# Designing a minibinder for a Digenea TPR_REGION domain-containing protein

The target, a TPR_REGION domain-containing protein from Digenea (possibly a single domain of it): RAAFYQNRAAAKENQRQYESAIEDCSLALSLTPHYLKALNRRAHLYEKLKKWDECLLDMTACCIFEKFKNADNIVFMDQVLKTIGQLKAQEERSKLLHELPSASFIRNYLR

The starting minibinder: SRKEEIKKQQKEFIKKTKEKLKELKKEGKSKDEILEVAIKELAKGQKEFVVLVPSPSELHGFMPDFADAVEDVL

Predicted structure:
Amino acid sequence: RAAFYQNRAAAKENQRQYESAIEDCSLALSLTPHYLKALNRRAHLYEKLKKWDECLLDMTACCIFEKFKNADNIVFMDQVLKTIGQLKAQEERSKLLHELPSASFIRNYLR
Amino acid sequence: SRKEEIKKQQKEFIKKTKEKLKELKKEGKSKDEILEVAIKELAKGQKEFVVLVPSPSELHGFMPDFADAVEDVL
Repeated sequence: RAAFYQNRAAAKENQRQYESAIEDCSLALSLTPHYLKALNRRAHLYEKLKKWDECLLDMTACCIFEKFKNADNIVFMDQVLKTIGQLKAQEERSKLLHELPSASFIRNYLR
Repeated sequence: SRKEEIKKQQKEFIKKTKEKLKELKKEGKSKDEILEVAIKELAKGQKEFVVLVPSPSELHGFMPDFADAVEDVL
């Protein structure tokens, strides 16, 4: 039952077993793909692990399923996007210090 | 202006995504399959646009327009 795995993920999250909690959220989602509670939990677990792309994908799913009516999730998605943008800027600065930026990276930003 | 150019790019993104989703519907894909593609495309687009705006809040007008485009296909 999907709720069982989601509840076990909550217990594992409280014990700071983030990777194991993510596995249980994923099991819940394999049974119930639109399970908002499990998606929300997995997004926050990915945040704890600083896996921002995975975090964004799960939170984007939440927002679409909620038809963008949950302001708390929109605010969280904004924070994740801000972090991703800051990391991209840091990555570009680091490349300039050690090597020239790649042509594909520059083309993507200009397109 | 820069802001107007970003909004033009956002409208083009929504148009291209809507066309992609319409093709999936023509192929007989389920609503869940179409939603999965919509979610992936939106996450990708948000990452592309977030570096072009002063803050993620500038993307909020884009989100309702995207949601409307998805609803029109479904």

All structures and binding outcomes here are computed predictions, not assay results.

## Along the binder's third helix

Step 1. What does Pro56→Glu do near the start of the binder's third helix?

Result: The change is predicted to be damaging. Proline nestles against the target's Asp78, Leu81 and Lys82. Glutamate forms a salt bridge with Lys82, but leaves Leu81 and brings its negative charge close to Asp78. Elsewhere, binder Ala43 loses target Leu57, and binder Lys47 loses a backbone hydrogen bond with target Lys88. The new salt bridge apparently cannot pay for the repulsion and lost packing, so proline stays.

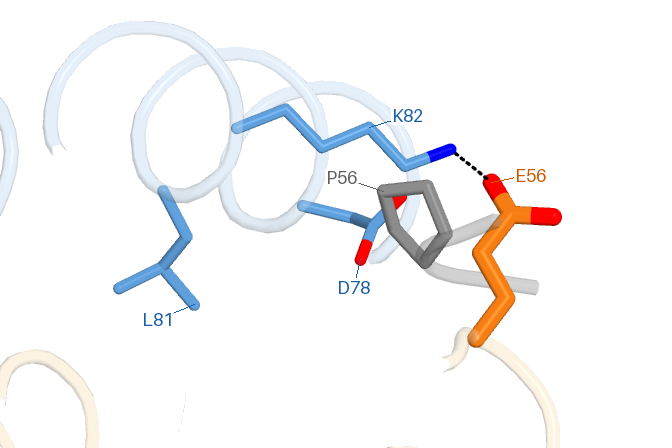
Pro56→Glu beside target Asp78, Leu81 and Lys82, with the old side chain gray, the new one orange and target residues blue. Only one of the repeated predictions is pictured each time, with dashes for its possible hydrogen bonds; some don't hold up in repeat predictions, and the text doesn't count them.

Step 2. How does Ala67→Leu fare farther along this helix?

Result: It outperforms the starting design in silico by a large margin. Alanine reaches only the target's Phe68, whereas leucine also meets Ile64 and Lys67. The larger nonpolar side chain plausibly covers more of this mostly hydrophobic patch. This design becomes the parent sequence, on which the next change is made.

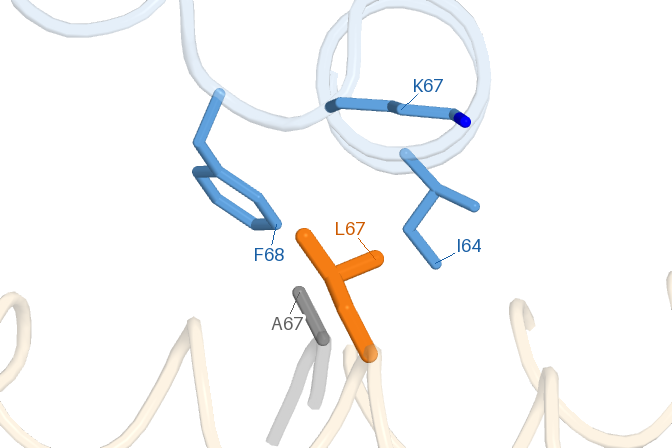
Ala67→Leu with target Ile64, Lys67 and Phe68.

Step 3. What follows from Met63→Gln, one helical turn earlier?

Result: The change is expected to enhance affinity. Both side chains lie against target Phe68, while binder Leu67 now loses Ile64 and Phe68, keeping only target Lys67. These contacts do not explain the gain, though a polar amide may suit a partly exposed position. Gln63 joins Leu67 in the parent sequence.

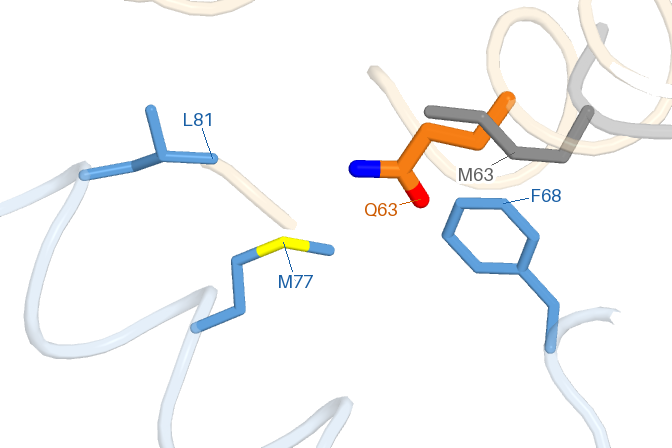
Met63→Gln with target Phe68, Met77 and Leu81.

Step 4. Does Leu67→Val make a difference to the new parent sequence?

Result: Predicted binding is about the same. Valine keeps the contact with target Lys67 and adds Phe68, while binder Gln46 loses target Met77. The small gain and loss may offset each other, and leucine is retained.

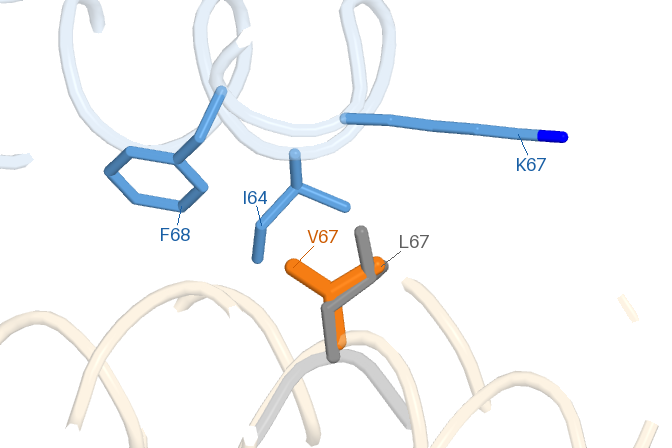
Leu67→Val with target Ile64, Lys67 and Phe68.

## The second helix and the loop that follows it

Step 5. What is the effect of Pro54→Glu, in the binder's loop between helices 2 and 3?

Result: The change is predicted to be tolerated. Neither residue makes lasting contact with the target. Unlike at position 56, glutamate has no interface packing to disturb here, which probably explains the indifference. The parent sequence keeps proline.

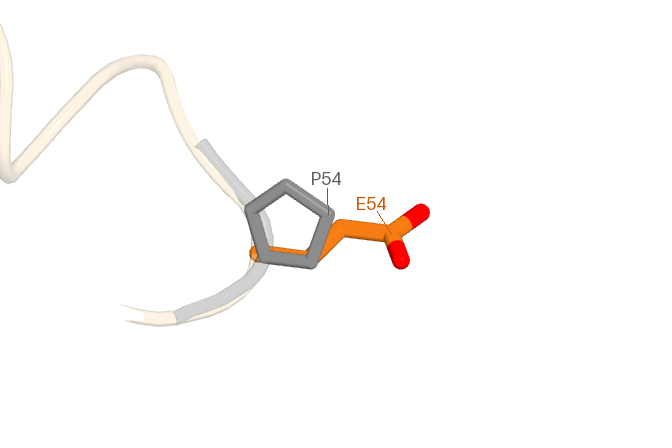
Pro54→Glu, with no target residue near enough to be drawn.

Step 6. How does the design respond to Ile39→Phe in the second helix?

Result: It underperforms the parent sequence in silico. Isoleucine fits against the target's Thr60, Ala61, Ile64 and Phe65. Phenylalanine keeps the others but loses Thr60. Both are hydrophobic, so shape is the likely issue: a flat, rigid ring may fit less well than a branched aliphatic chain. Isoleucine stays.

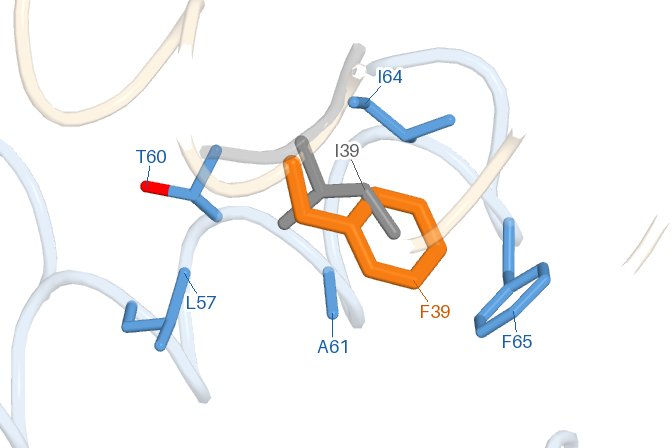
Ile39→Phe with target Leu57, Thr60, Ala61, Ile64 and Phe65.

Step 7. What about Val51→Leu, toward the end of the same helix?

Result: Affinity is expected to stay much as it is. Valine rests against target Lys88, and the longer leucine also reaches Gly85. That extra touch at the rim of the site seems to add little, and the change is not kept.

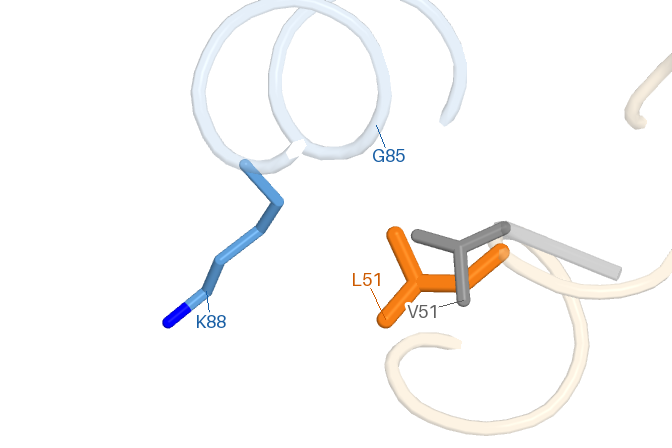
Val51→Leu with target Gly85 and Lys88.

Step 8. What happens with Leu35→Trp, earlier in this helix?

Result: This is predicted to be tolerated, without benefit. Leucine only grazes the target's His34, Ile64 and Phe65. Tryptophan settles against Ile64, and binder Leu67 regains target Phe68. There appears to be room for a large ring here but little reward, so Leu35 remains.

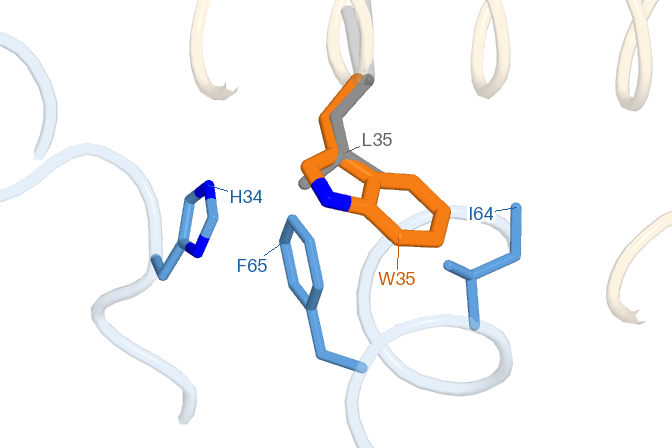
Leu35→Trp with target His34, Ile64 and Phe65.

Step 9. How does Ile39→Gly compare with the parent sequence?

Result: Predicted binding is much weaker. Without a side chain, position 39 gives up target Ala61 and Phe65 and only brushes Thr60 and Ile64. Binder Leu35 picks up target Ile64 and Phe65, and binder Phe66 meets Ile64. However, binder Gln46 loses its hydrogen bond to target Thr60, and binder His60 loses target Ile74. Glycine probably leaves a hollow and may also loosen the helix. Together with step 6, this suggests a site that needs filling with the appropriate shape, and isoleucine is kept.

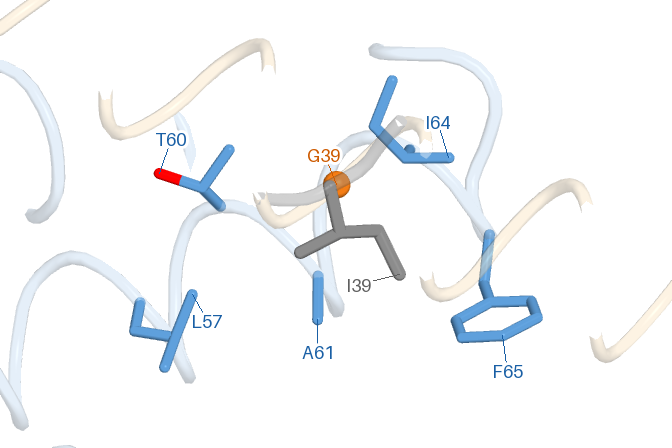
Ile39→Gly with target Leu57, Thr60, Ala61, Ile64 and Phe65.

## Across the two-helix binding face

Step 10. What does Leu59→Thr do in the binder's third helix?

Result: The change is predicted to be severely damaging. Leucine only skims target Leu81, and threonine has no persistent target contact. The effects spread further: binder Gln46 loses its hydrogen bond to target Thr60, binder Pro56 loses target Leu81, and binder His60 loses target Ile74. Leucine may therefore brace the binder's own helices, a job poorly suited to the smaller, polar threonine. It stays in the parent sequence.

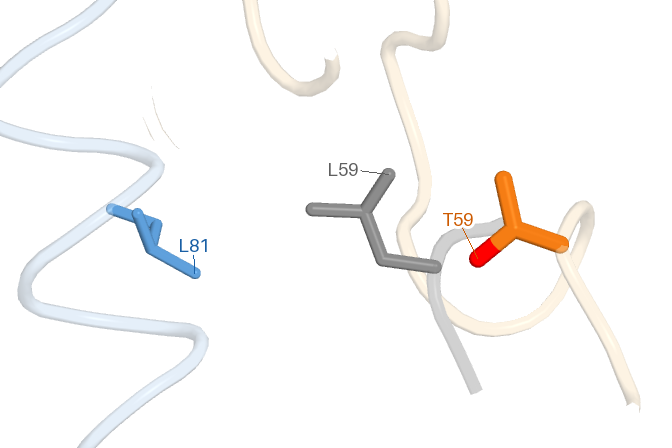
Leu59→Thr with target Leu81.

Step 11. How does Asp32→Gly fare near the beginning of the second helix?

Result: The design performs about as well as the parent sequence in silico. Aspartate's hydrogen bond to target His34 disappears, while binder Leu35 gains target Phe65. A peripheral hydrogen bond competes with water and is often worth little, which may apply here. With nothing gained overall, Asp32 is retained.

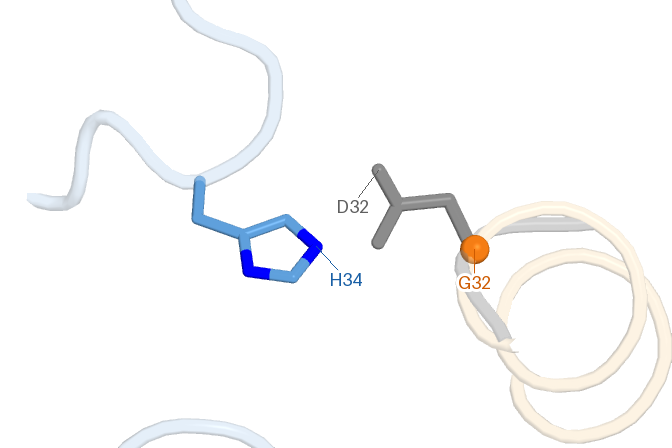
Asp32→Gly with target His34.

Step 12. What comes of Glu71→Tyr, late in the third helix?

Result: Predicted binding is essentially unchanged. Glutamate forms a salt bridge with target Lys67, whereas tyrosine leans against that lysine. Binder Leu67 regains target Ile64, and binder His60 loses target Ile74. Lysine offers both a charged tip and a hydrocarbon stem, so either partner seems acceptable. Glutamate stays.

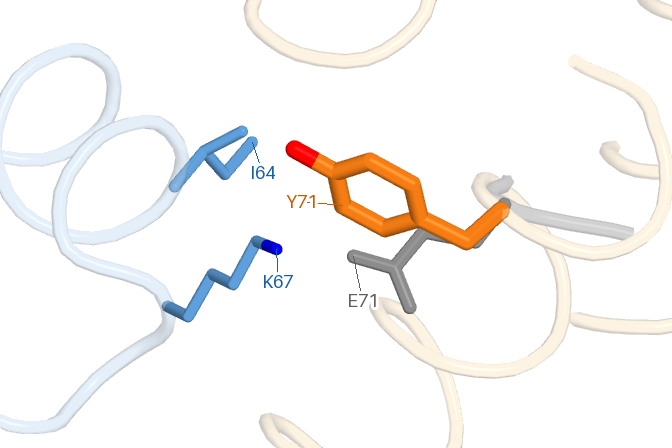
Glu71→Tyr with target Ile64 and Lys67.

Step 13. What happens when Leu67→Ala restores the starting residue?

Result: The reversal is predicted to be tolerated. Alanine touches target Phe68 instead of Lys67, and binder Gln46 loses target Met77. Why does this not undo the large gain of step 2? The parent sequence now has Gln63, whose arrival cost leucine its Ile64 and Phe68 contacts. Leucine's value therefore seems to depend on its neighbor: substantial beside Met63, but not evident beside Gln63. The parent sequence keeps Leu67.

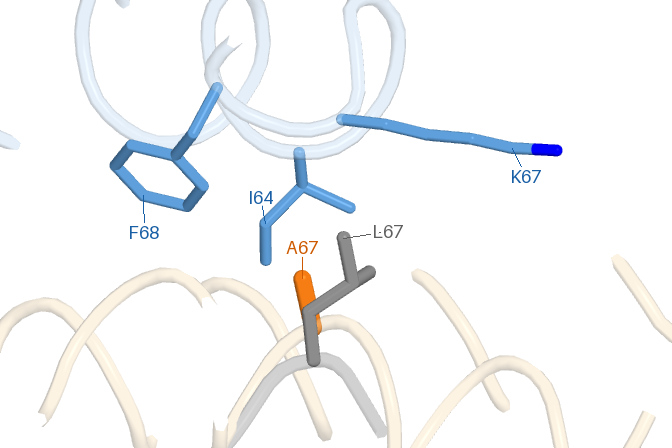
Leu67→Ala with target Ile64, Lys67 and Phe68.

Step 14. What is the outcome of Gln46→Met, midway along the second helix?

Result: The change is expected to leave affinity about level. Glutamine hydrogen-bonds to target Thr60 and lies against Met77 and Leu81. Methionine, similar in length, touches the same residues without the hydrogen bond. Filling this space may matter more than the bond, whose loss alone is thus unlikely to explain steps 9 and 10. Glutamine remains.

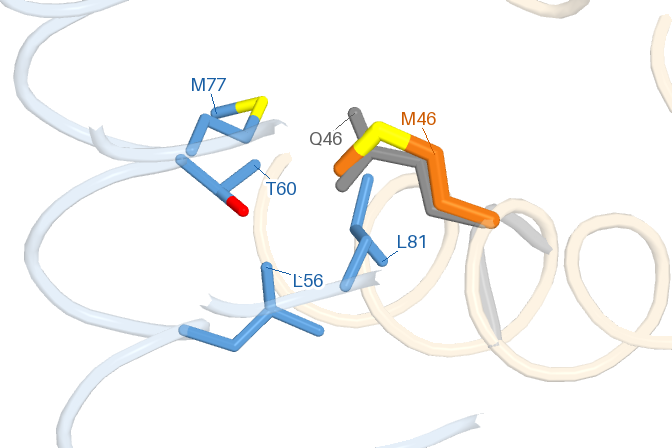
Gln46→Met with target Leu56, Thr60, Met77 and Leu81.

## On either side of the connecting loop

Step 15. How does Pro56→His fare at the head of the third helix?

Result: It underperforms the parent sequence in silico by a wide margin. Histidine keeps target Asp78 but loses proline's contacts with Leu81 and Lys82. Binder His60 also loses target Ile74, although binder Leu67 regains Phe68. Histidine carries no negative charge, so repulsion cannot account for both replacements at this position. Both lose Leu81, suggesting that proline's compact, nonpolar ring is what suits the spot. It is kept.

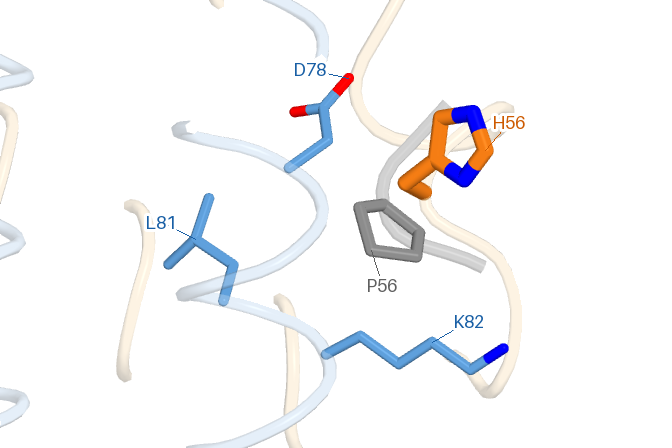
Pro56→His with target Asp78, Leu81 and Lys82.

Step 16. What does Ser57→Pro do at the next position?

Result: The change is expected to reduce affinity sharply. Serine has only a glancing contact with target Asp78, and proline makes no stable one. Binder Pro56 loses target Leu81 and binder His60 loses Ile74, while binder Leu67 regains Phe68. A second consecutive proline, rigid and lacking a backbone NH, may distort the start of the helix and displace its neighbors. Serine stays.

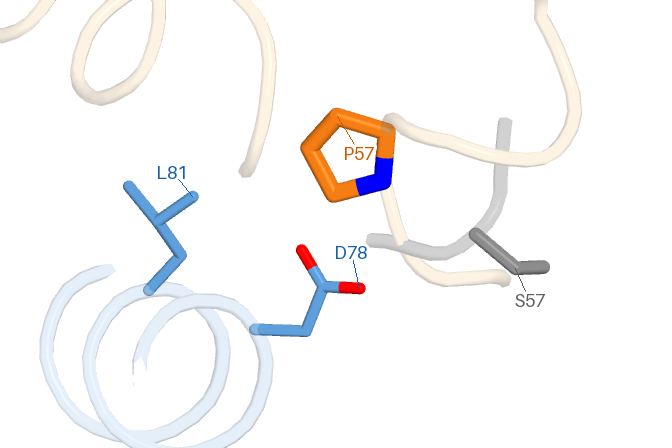
Ser57→Pro with target Asp78 and Leu81.

Step 17. Does Glu48→Gln, in the second helix, alter the picture?

Result: Predicted binding holds roughly steady. Both side chains only just reach target Lys88, so the negative charge appears to contribute little. The change is not carried forward.

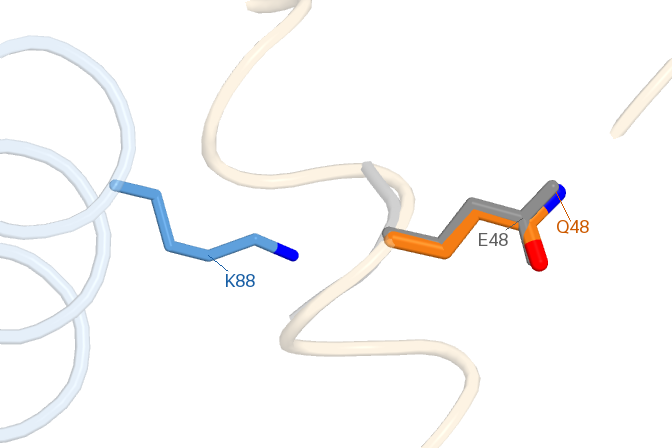
Glu48→Gln with target Lys88.

## The interface as a whole

The best design carries Met63→Gln/Ala67→Leu. It far outperforms the starting design in silico, and its interface is modelled with confidence.

Its sequence: SRKEEIKKQQKEFIKKTKEKLKELKKEGKSKDEILEVAIKELAKGQKEFVVLVPSPSELHGFQPDFLDAVEDVL

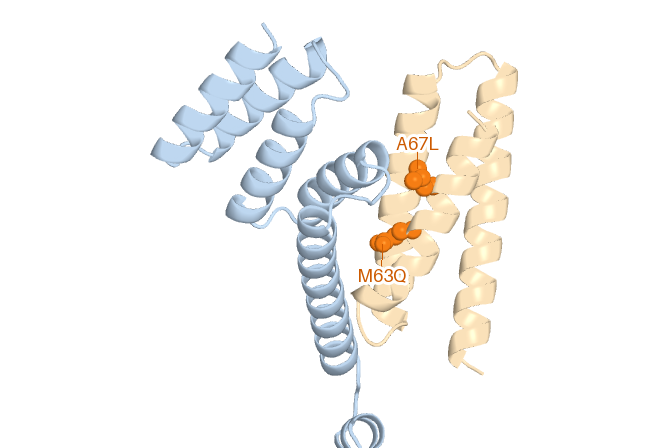
The final complex, with the target pale blue, the binder pale orange and the side chains that differ from the start as orange spheres.

The predictions favor a binder that fits closely against two largely nonpolar regions of the target. At target Thr60, Ala61, Ile64 and Phe65, they favor the branched aliphatic Ile39 over an aromatic ring or no side chain. At target Asp78, Leu81 and Lys82, they favor the compact Pro56 over glutamate or histidine. Between these regions, binder position 46 accepts a long side chain, either glutamine or methionine. Binder Leu42, Ala43 and Val50 add packing, Lys47 pairs with target Asp53, and His60 hydrogen-bonds to target Asp78, though no step tests these positions.

Near target Phe68, the predictions favor glutamine over methionine at binder position 63, at least alongside Leu67. With Gln63 present, position 67 accepts leucine, valine or alanine. Binder positions 32, 35, 48, 51, 54 and 71 each tolerate the replacement tried, so extra contacts at the rim bring no evident predicted gain.

Beyond preserving Ile39 and Pro56, the predictions favor avoiding threonine at binder position 59 and proline at 57. Leu59 and Ser57 hardly meet the target, yet they appear to hold the contacting residues in place.